An isoleucine in a strand near the C-terminus of PriB, the replication restart protein of Escherichia coli, offered a binder two things at once: a hydrophobic side chain to lean against and a backbone available for hydrogen bonding. A 123-residue nanobody was modelled against this strand and the short helix beside it. All structures and binding outcomes described here were computed, and would need confirming by experiment.

Target sequence: TNRLVLSGTVCRAPLRKVSPSGIPHCQFVLEHRSVQEEAGFHRQAWCQMPVIVSGHENQAITHSITVGSRITVQGFISCHKAKNGLSKMVLHAEQIELIDSGD

Starting nanobody: EVQLVESGGGLVQPGGSLTLSCAASGFSVSTNAMAWYRQAPGKKRELVAYIFSNGTTGYMDSVKGRFTISRDNAKNSVYLQMNSLRAEDTAVYYCAKGSGNFLNLKAERYPYWGQGTLVTVSS

A model of the two together, with the target as the first chain:
Amino acid sequence: TNRLVLSGTVCRAPLRKVSPSGIPHCQFVLEHRSVQEEAGFHRQAWCQMPVIVSGHENQAITHSITVGSRITVQGFISCHKAKNGLSKMVLHAEQIELIDSGD
Amino acid sequence: EVQLVESGGGLVQPGGSLTLSCAASGFSVSTNAMAWYRQAPGKKRELVAYIFSNGTTGYMDSVKGRFTISRDNAKNSVYLQMNSLRAEDTAVYYCAKGSGNFLNLKAERYPYWGQGTLVTVSS
């Protein structure tokens, strides 16, 4: 099973691009902060997760996503190597809830 | 039992207007993401408009400024006002219930669809 659920705030402006095959993509970064219990302690959890929304049919929802938007994304994660040889992890969105539009 | 009943479709000339209705039962439209999809012959269903429980709405680019999604919580209903209709808007329109307040990004993942209502825009 490959299923990630992450809530957070969009911290970088969405970048829109179209692949050579004509498929549109919207890429943004979701910043998560929470307090978690681990081994008897309360620990702060923080991450910035790249998220991608792909497909012609999905571009309408991406227009509600701006810096400051609070959302929950469910999907799968996958890594790919960047040109510098480092792996980049991306959350491929399959479901989106808009918690707060940032206003 | 969850049910979605679409109505309000019909034949209309270009530039005309229609109001589509979606009567929902078995759940509250006020706490769920709701959406309108359409499917033209030979094409996949595509997201047209959506509304989240907090009232945030959005639209596909080609209908923005022409279509308005709204919700009446007391009637447990969702509407799509369609103005300035064009031939390319011809499709069967479907109301969709999200997974709670989540929209599915793949139409085939919606568990409940109504029968749809046909909108034909033709001279």

In the starting design, which served as the first baseline, CDR3 ran alongside the strand. The binder's Leu103 paired backbone to backbone with that isoleucine, Ile96, and its Leu105 did the same with PriB's Glu94. Phe102, in the same loop, lay across this strand and a neighbouring one. From CDR2, Tyr50 met the target's helix at Ala60 and Ile61, while Phe52 sat between helix and strand.

The F102R mutant lost to the baseline on predicted affinity. The CDR3 phenylalanine had covered PriB's Thr72, Gln74, Gln95, Ile96 and Glu97, whereas arginine only hydrogen-bonded to Gln95 and rested against Glu97. The binder's Phe52 also came away from target Ile61 and Glu97. A positive charge near a glutamate can look attractive, but it apparently did not make up for a flat ring spread over both strands. Phe102 was kept.

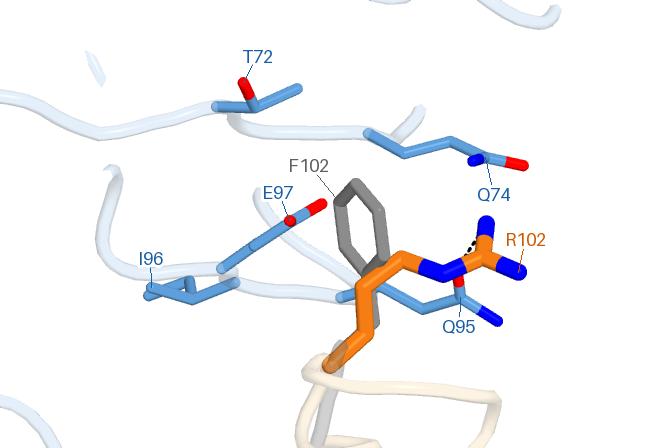
The F102R mutation, with the old side chain in gray, the new one in orange, and PriB's Thr72, Gln74, Gln95, Ile96 and Glu97 in blue. These views use one predicted model apiece and draw its polar contacts as dashes; the text counts only contacts that most of the models share.

For N54L+L105H, the prediction was severely impaired binding. Asn54 in CDR2 had only grazed the target from Leu98 to Ser101, while Leu105 in CDR3 had nestled among PriB's Asn58, Ala93, Glu94 and Ile96. The mutant could not be placed reliably on the target and was dropped. Putting a polar ring at the more enclosed position seemed the likelier cause, though this pair alone could not separate the two mutations.

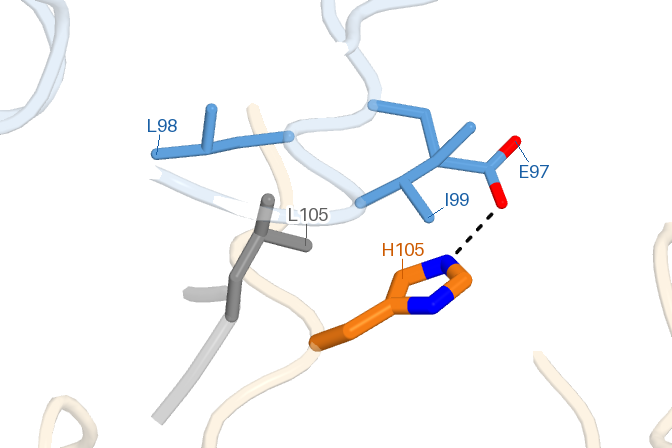
L105H, with the old binder overlaid on the new pose, beside PriB's Glu97, Leu98 and Ile99.

Compared with the baseline, the binder carrying F52I showed a probable loss of computed affinity. The CDR2 phenylalanine had touched Ile61 on the target's helix and Glu97 and Leu98 on its strand, but isoleucine reached only Leu98. Nearby, the binder's Tyr50 traded its hold on target Ala60 for contact with Leu98. The shorter, branched side chain may have been unable to span the gap between helix and strand, and it was not adopted.

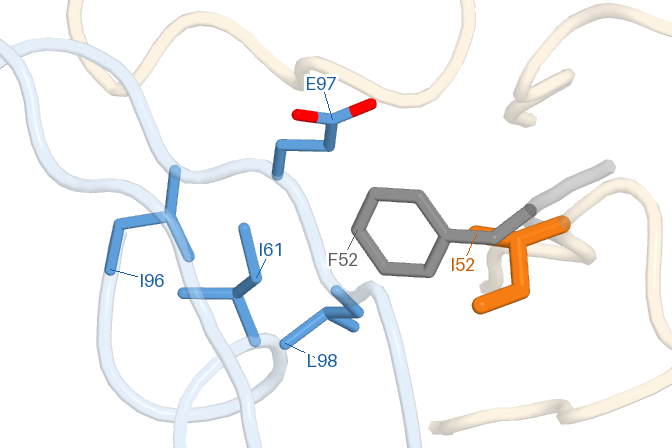
F52I with target residues Ile61, Ile96, Glu97 and Leu98.

With F102L, affinity was expected to fall sharply. No dependable binding arrangement emerged once leucine replaced the ring lying over PriB's Thr72, Gln74 and Gln95 to Glu97. Since leucine is also hydrophobic, the result suggested that this largely polar patch favored the breadth and flatness of an aromatic face. The baseline stood.

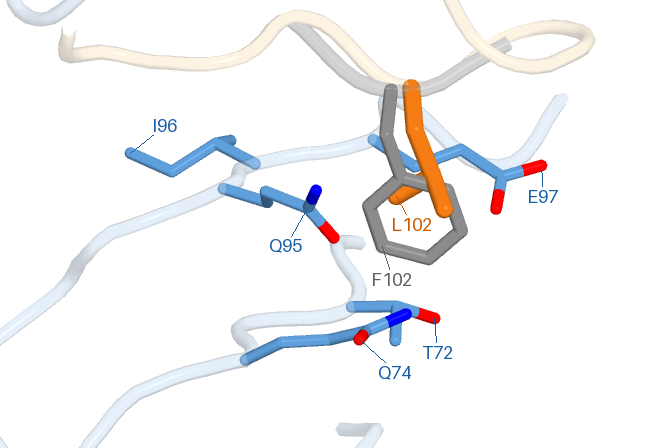
F102L beside PriB's Thr72, Gln74 and Gln95 to Glu97.

The model suggested that Y50E+Y59M left affinity about where it was. At CDR2 position 50, glutamate preserved the tyrosine's hydrogen bonds to target Ser64 and the Ile61 backbone, but gave up Ala60. Binder residue 59 only skimmed PriB's Ala60 and His63, before and after. Elsewhere, the binder's Leu47 gained contact with target Ala60, while its Asn104 and Arg109 lost their bonds to Gln95 and Glu94 on the strand. These gains and losses may have cancelled, and neither mutation was carried forward.

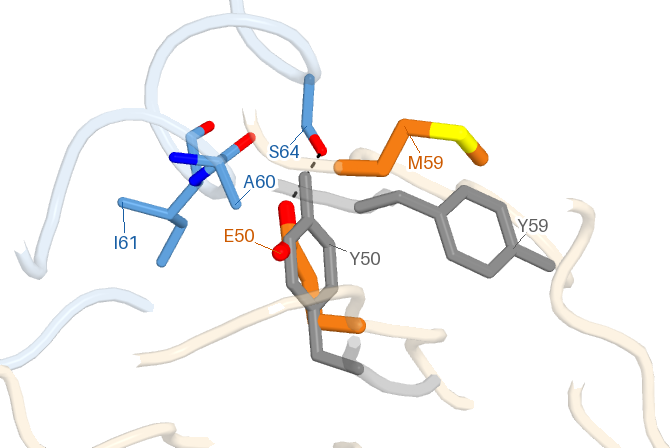
Y50E+Y59M with the target's Ala60, Ile61 and Ser64.

The binder with T56S was a comparable hit to the baseline in the predictions. Removing a methyl group from this CDR2 residue reduced its packing against PriB's Leu98 to a glancing touch. The framework picked up contacts along the target's helix, including a salt bridge from binder Lys44 to target Glu57. The threonine's packing appeared dispensable, but with no gain from serine, Thr56 stayed.

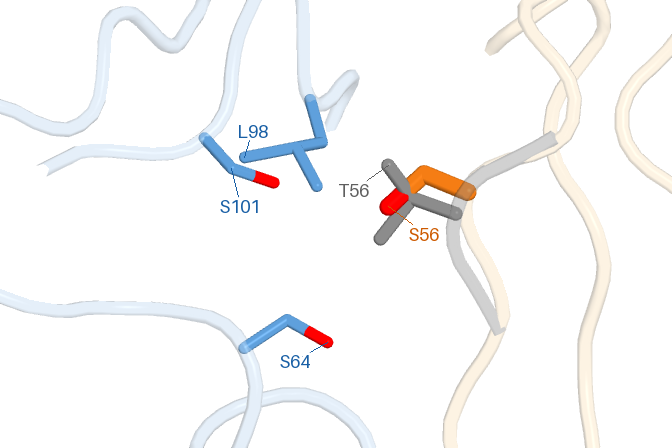
T56S near Ser64, Leu98 and Ser101 of PriB.

Against the baseline, the N104K mutant lost heavily on modelled affinity. Asn104 sat between the CDR3 residues that paired with the target's backbone, and itself hydrogen-bonded to PriB's Gln95. Lysine might have been drawn to the target's nearby Glu94, yet no credible complex formed. A short, neutral amide may suit this spot better than a long, charged chain, although there were no new contacts to confirm it.

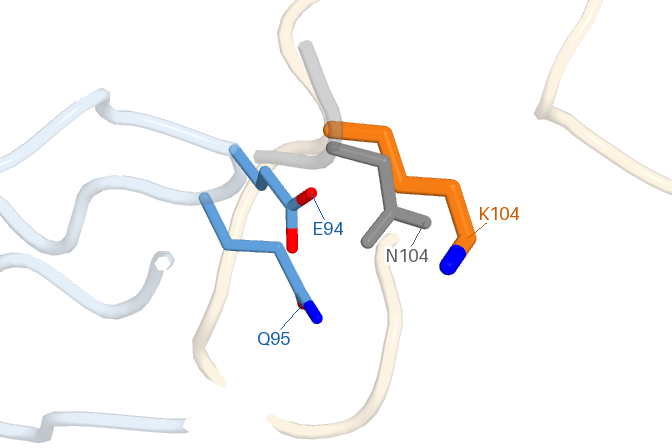
N104K next to target Glu94 and Gln95.

The calculation for L105Y gave greatly weakened binding. Leucine had fitted between Asn58 on PriB's helix and Ala93, Glu94 and Ile96 on its strand. With tyrosine there, the nanobody's position became uncertain. The recess was plausibly too tight for a rigid ring, and crowding it could also have pulled this residue's backbone away from target Glu94. The mutation was discarded.

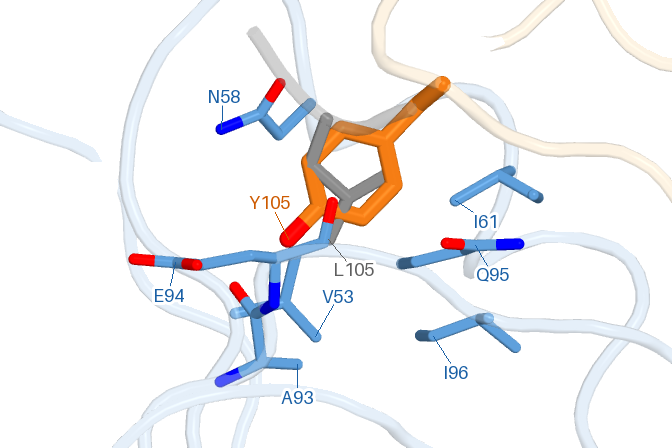
L105Y among PriB's Val53, Asn58, Ile61 and Ala93 to Ile96.

Relative to the baseline, the N104P mutant showed a large loss of predicted affinity. Proline could not supply the asparagine's hydrogen bond to target Gln95, and the model settled on no trustworthy pose. Proline also restricts the backbone, which may have distorted the paired stretch of CDR3. Lysine and proline both removed the amide, so its loss was a possible common cause, and Asn104 remained.

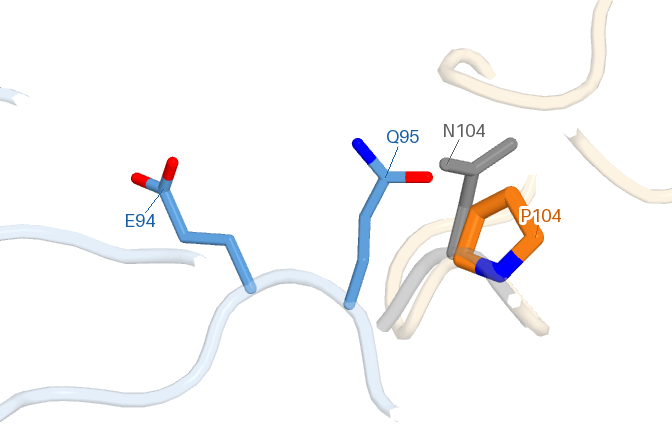
N104P with Glu94 and Gln95 of the target.

With F52Y+T56N, affinity was expected to increase. The binder's Tyr52 kept the ring against PriB's Glu97 and Leu98, let go of Ile61, and added a hydrogen bond to the Ile96 backbone. Asn56 lay against target Leu98 as threonine had. At the helix, the backbone of binder Tyr59 replaced binder Asp61 as the hydrogen-bond partner of PriB's His63. A hydroxyl satisfying a backbone group on the strand was an appealing explanation, but neither mutation was tested alone. Both went into the new baseline.

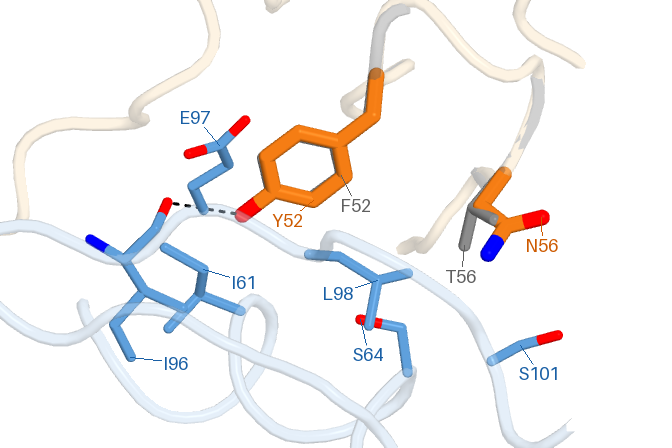
F52Y+T56N with PriB's Ile61, Ser64, Ile96, Glu97, Leu98 and Ser101.

The model indicated that L105H left affinity far lower than that of the new baseline. There, Leu105 was surrounded by the target's Val53, Asn58, Ile61 and Ala93 to Ile96, a substantially hydrophobic pocket. Histidine gave no well-defined complex and was rejected. It was therefore damaging without N54L, whose own effect remained unknown. Together with the tyrosine result, this suggested that the pocket accepted polar rings poorly.

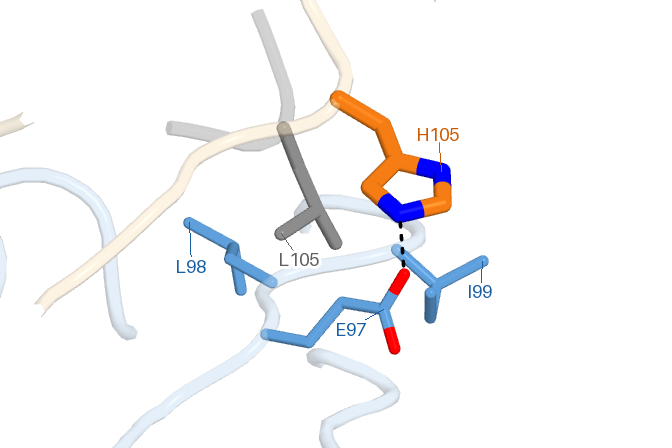
L105H and target Glu97, Leu98 and Ile99, with the old binder superimposed on the new pose.

The binder with N54S was predicted to be a stronger hit than the baseline. In that baseline, Asn54 of CDR2 hydrogen-bonded to the backbone of PriB's Ile99, whereas serine merely brushed Leu98 and Ile99. A salt bridge between binder Lys106 and target Glu94 disappeared as well, so the contacts did not explain the improvement. Ser54 joined Tyr52 and Asn56 in the baseline.

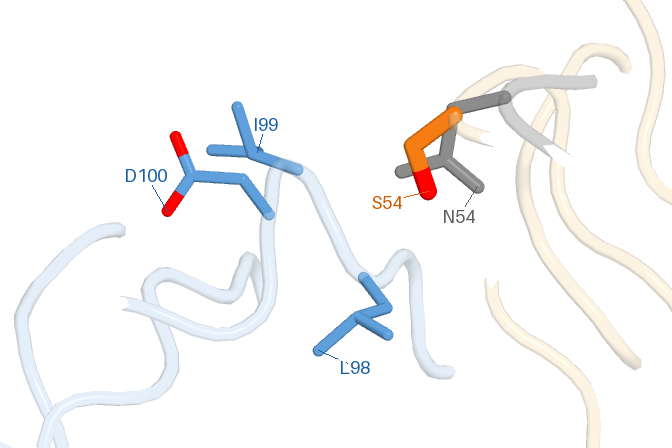
N54S beside the target's Leu98, Ile99 and Asp100.

The L105V mutant beat the baseline on computed affinity. Valine no longer reached PriB's Val53 or Gln95, but it still sat against Asn58, Ile61, Ala93, Glu94 and Ile96 and kept the backbone pairing with Glu94. In the framework, Lys44 gained a salt bridge to target Glu57, and Asp61 came up against target His63. Valine is compact, nonpolar and inclined to an extended backbone, so it may have steadied the pairing without crowding the pocket as the rings might have. The mutation was carried forward.

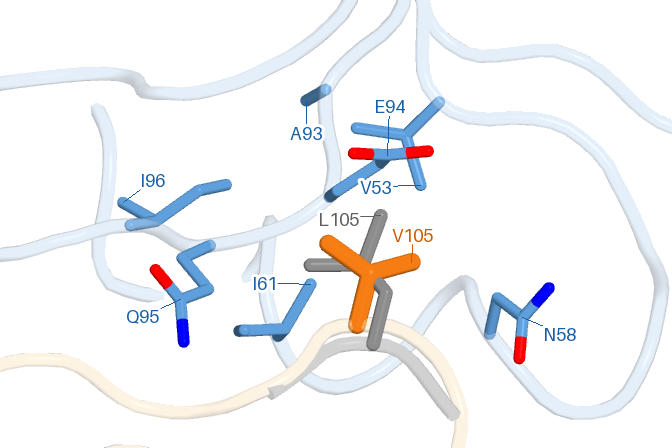
L105V among target residues Val53, Asn58, Ile61 and Ala93 to Ile96.

For F102N, the model returned much poorer binding. The nanobody adopted a different pose, in which Asn102 hydrogen-bonded to PriB's Asn58 and the Ile96 backbone and lay against Ile61 and Ile96. It had left the patch around target Thr72 and Gln74 that phenylalanine had covered. This suggested that the ring helped to set the position of the loop, a role the new hydrogen bonds did not fill. Phe102 was retained.

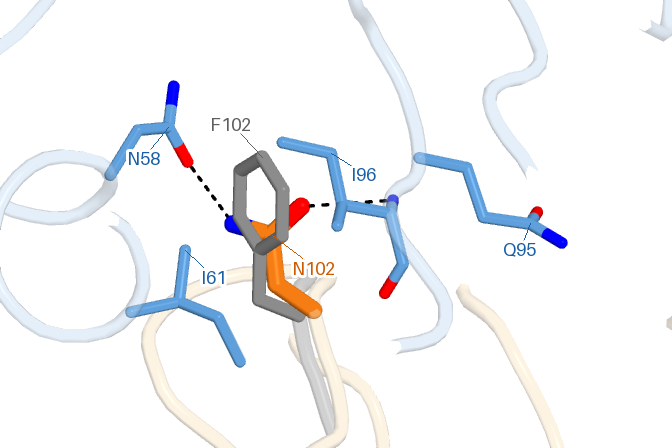
F102N, with the old binder laid over the new pose, near PriB's Asn58, Ile61, Gln95 and Ile96.

Set beside the baseline, the binder carrying Y50W showed a steep drop in predicted affinity. Tyr50 had packed against the end of the target's helix, hydrogen-bonding to the backbone of Ala60, Ile61, His63 and Ser64 and to the Ser64 side chain. The tryptophan mutant had no convincing placement and was set aside. Glutamate had been tolerated here alongside Y59M, so an oxygen able to join these bonds may have mattered more than aromaticity. The indole lacked one and added bulk.

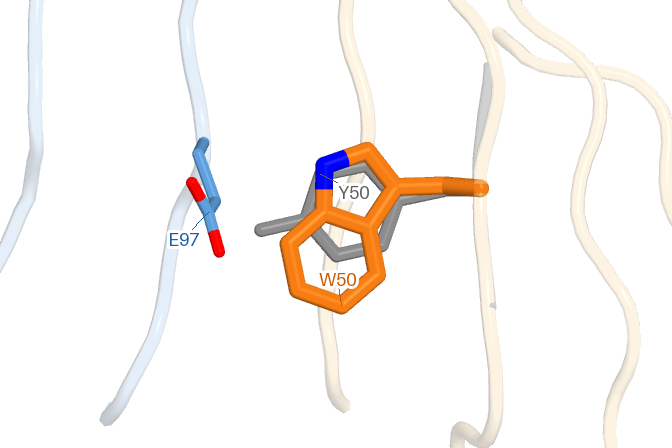
Y50W and target Glu97, with the old binder overlaid on the new pose.

With N56V+F102L, affinity was expected to decrease greatly. Valine at binder position 56 maintained the contact with PriB's Leu98, but Leu102 held only target Glu97 out of the phenylalanine's broad footprint. The binder's Tyr52 and Asn101 lost interactions with that glutamate, and its Leu103 parted from target Ile61. New contacts from the framework and Ser54 evidently did not compensate. F102L had been very harmful alone on an earlier baseline, making it the likely cause, while N56V could not be judged. Neither was kept.

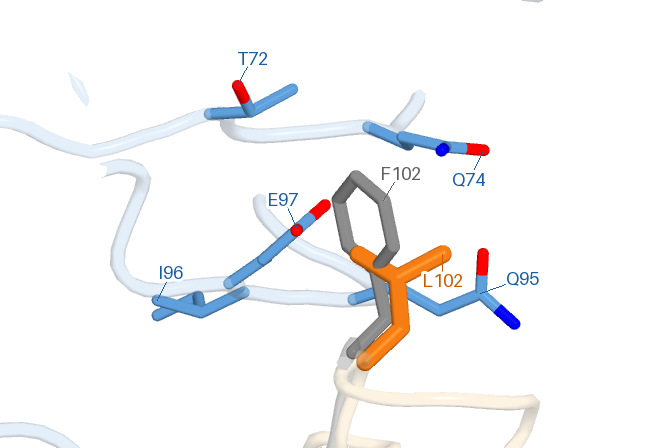
F102L with the target's Thr72, Gln74, Gln95, Ile96 and Glu97.

According to the model, L103F left affinity far lower than before. Leu103 in CDR3 had linked the two parts of the site, its backbone bonded to PriB's Ile96 and its side chain resting on Ile61 of the helix. With phenylalanine, no reliable complex was found. The larger, stiffer side chain may have been unable to fit against the helix while the backbone stayed paired, and the leucine was left in place.

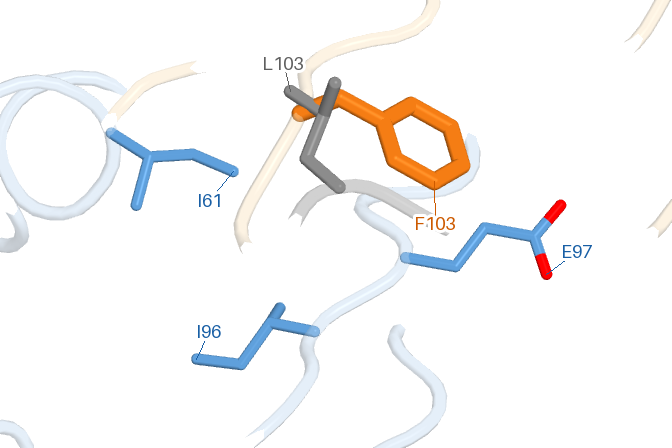
L103F beside Ile61, Ile96 and Glu97 of PriB.

The best design overall was F52Y+N54S+T56N+L105V. It was predicted to bind far better than the starting nanobody, and its interface was modelled with confidence.

Final sequence: EVQLVESGGGLVQPGGSLTLSCAASGFSVSTNAMAWYRQAPGKKRELVAYIYSSGNTGYMDSVKGRFTISRDNAKNSVYLQMNSLRAEDTAVYYCAKGSGNFLNVKAERYPYWGQGTLVTVSS

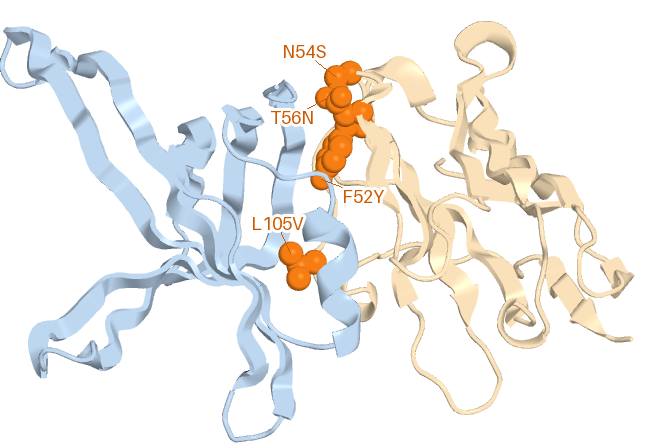
The whole final complex, with PriB in pale blue, the nanobody in pale orange, and the side chains that differ from the start as orange spheres.

The predictions favored a binder whose CDR3 paired with the backbone of PriB's Glu94 and Ile96 and carried closely fitted side chains. That meant phenylalanine at 102 to cover the patch from target Thr72 and Gln74 across to Glu97, leucine at 103 against target Ile61, and asparagine at 104 for the hydrogen bond to target Gln95. At 105, an aliphatic residue suited the pocket between helix and strand, with valine preferred over leucine.

In CDR2, they favored an oxygen-bearing side chain at 50, tyrosine in the best design, to bond with the end of the target's helix and Ser64. An aromatic ring at 52 suited PriB's Glu97 and Leu98, and did best as a tyrosine reaching the Ile96 backbone, in company with the binder's Asn56. Position 56 tolerated several small polar residues, and serine was preferred to asparagine at 54, making these peripheral positions reasonable places for further variation.

The predictions argued against arginine, leucine or asparagine at binder position 102, lysine or proline at 104, and probably isoleucine at 52. They consistently disfavored added ring bulk next to the target's helix, whether as tryptophan at 50, phenylalanine at 103, or histidine or tyrosine at 105.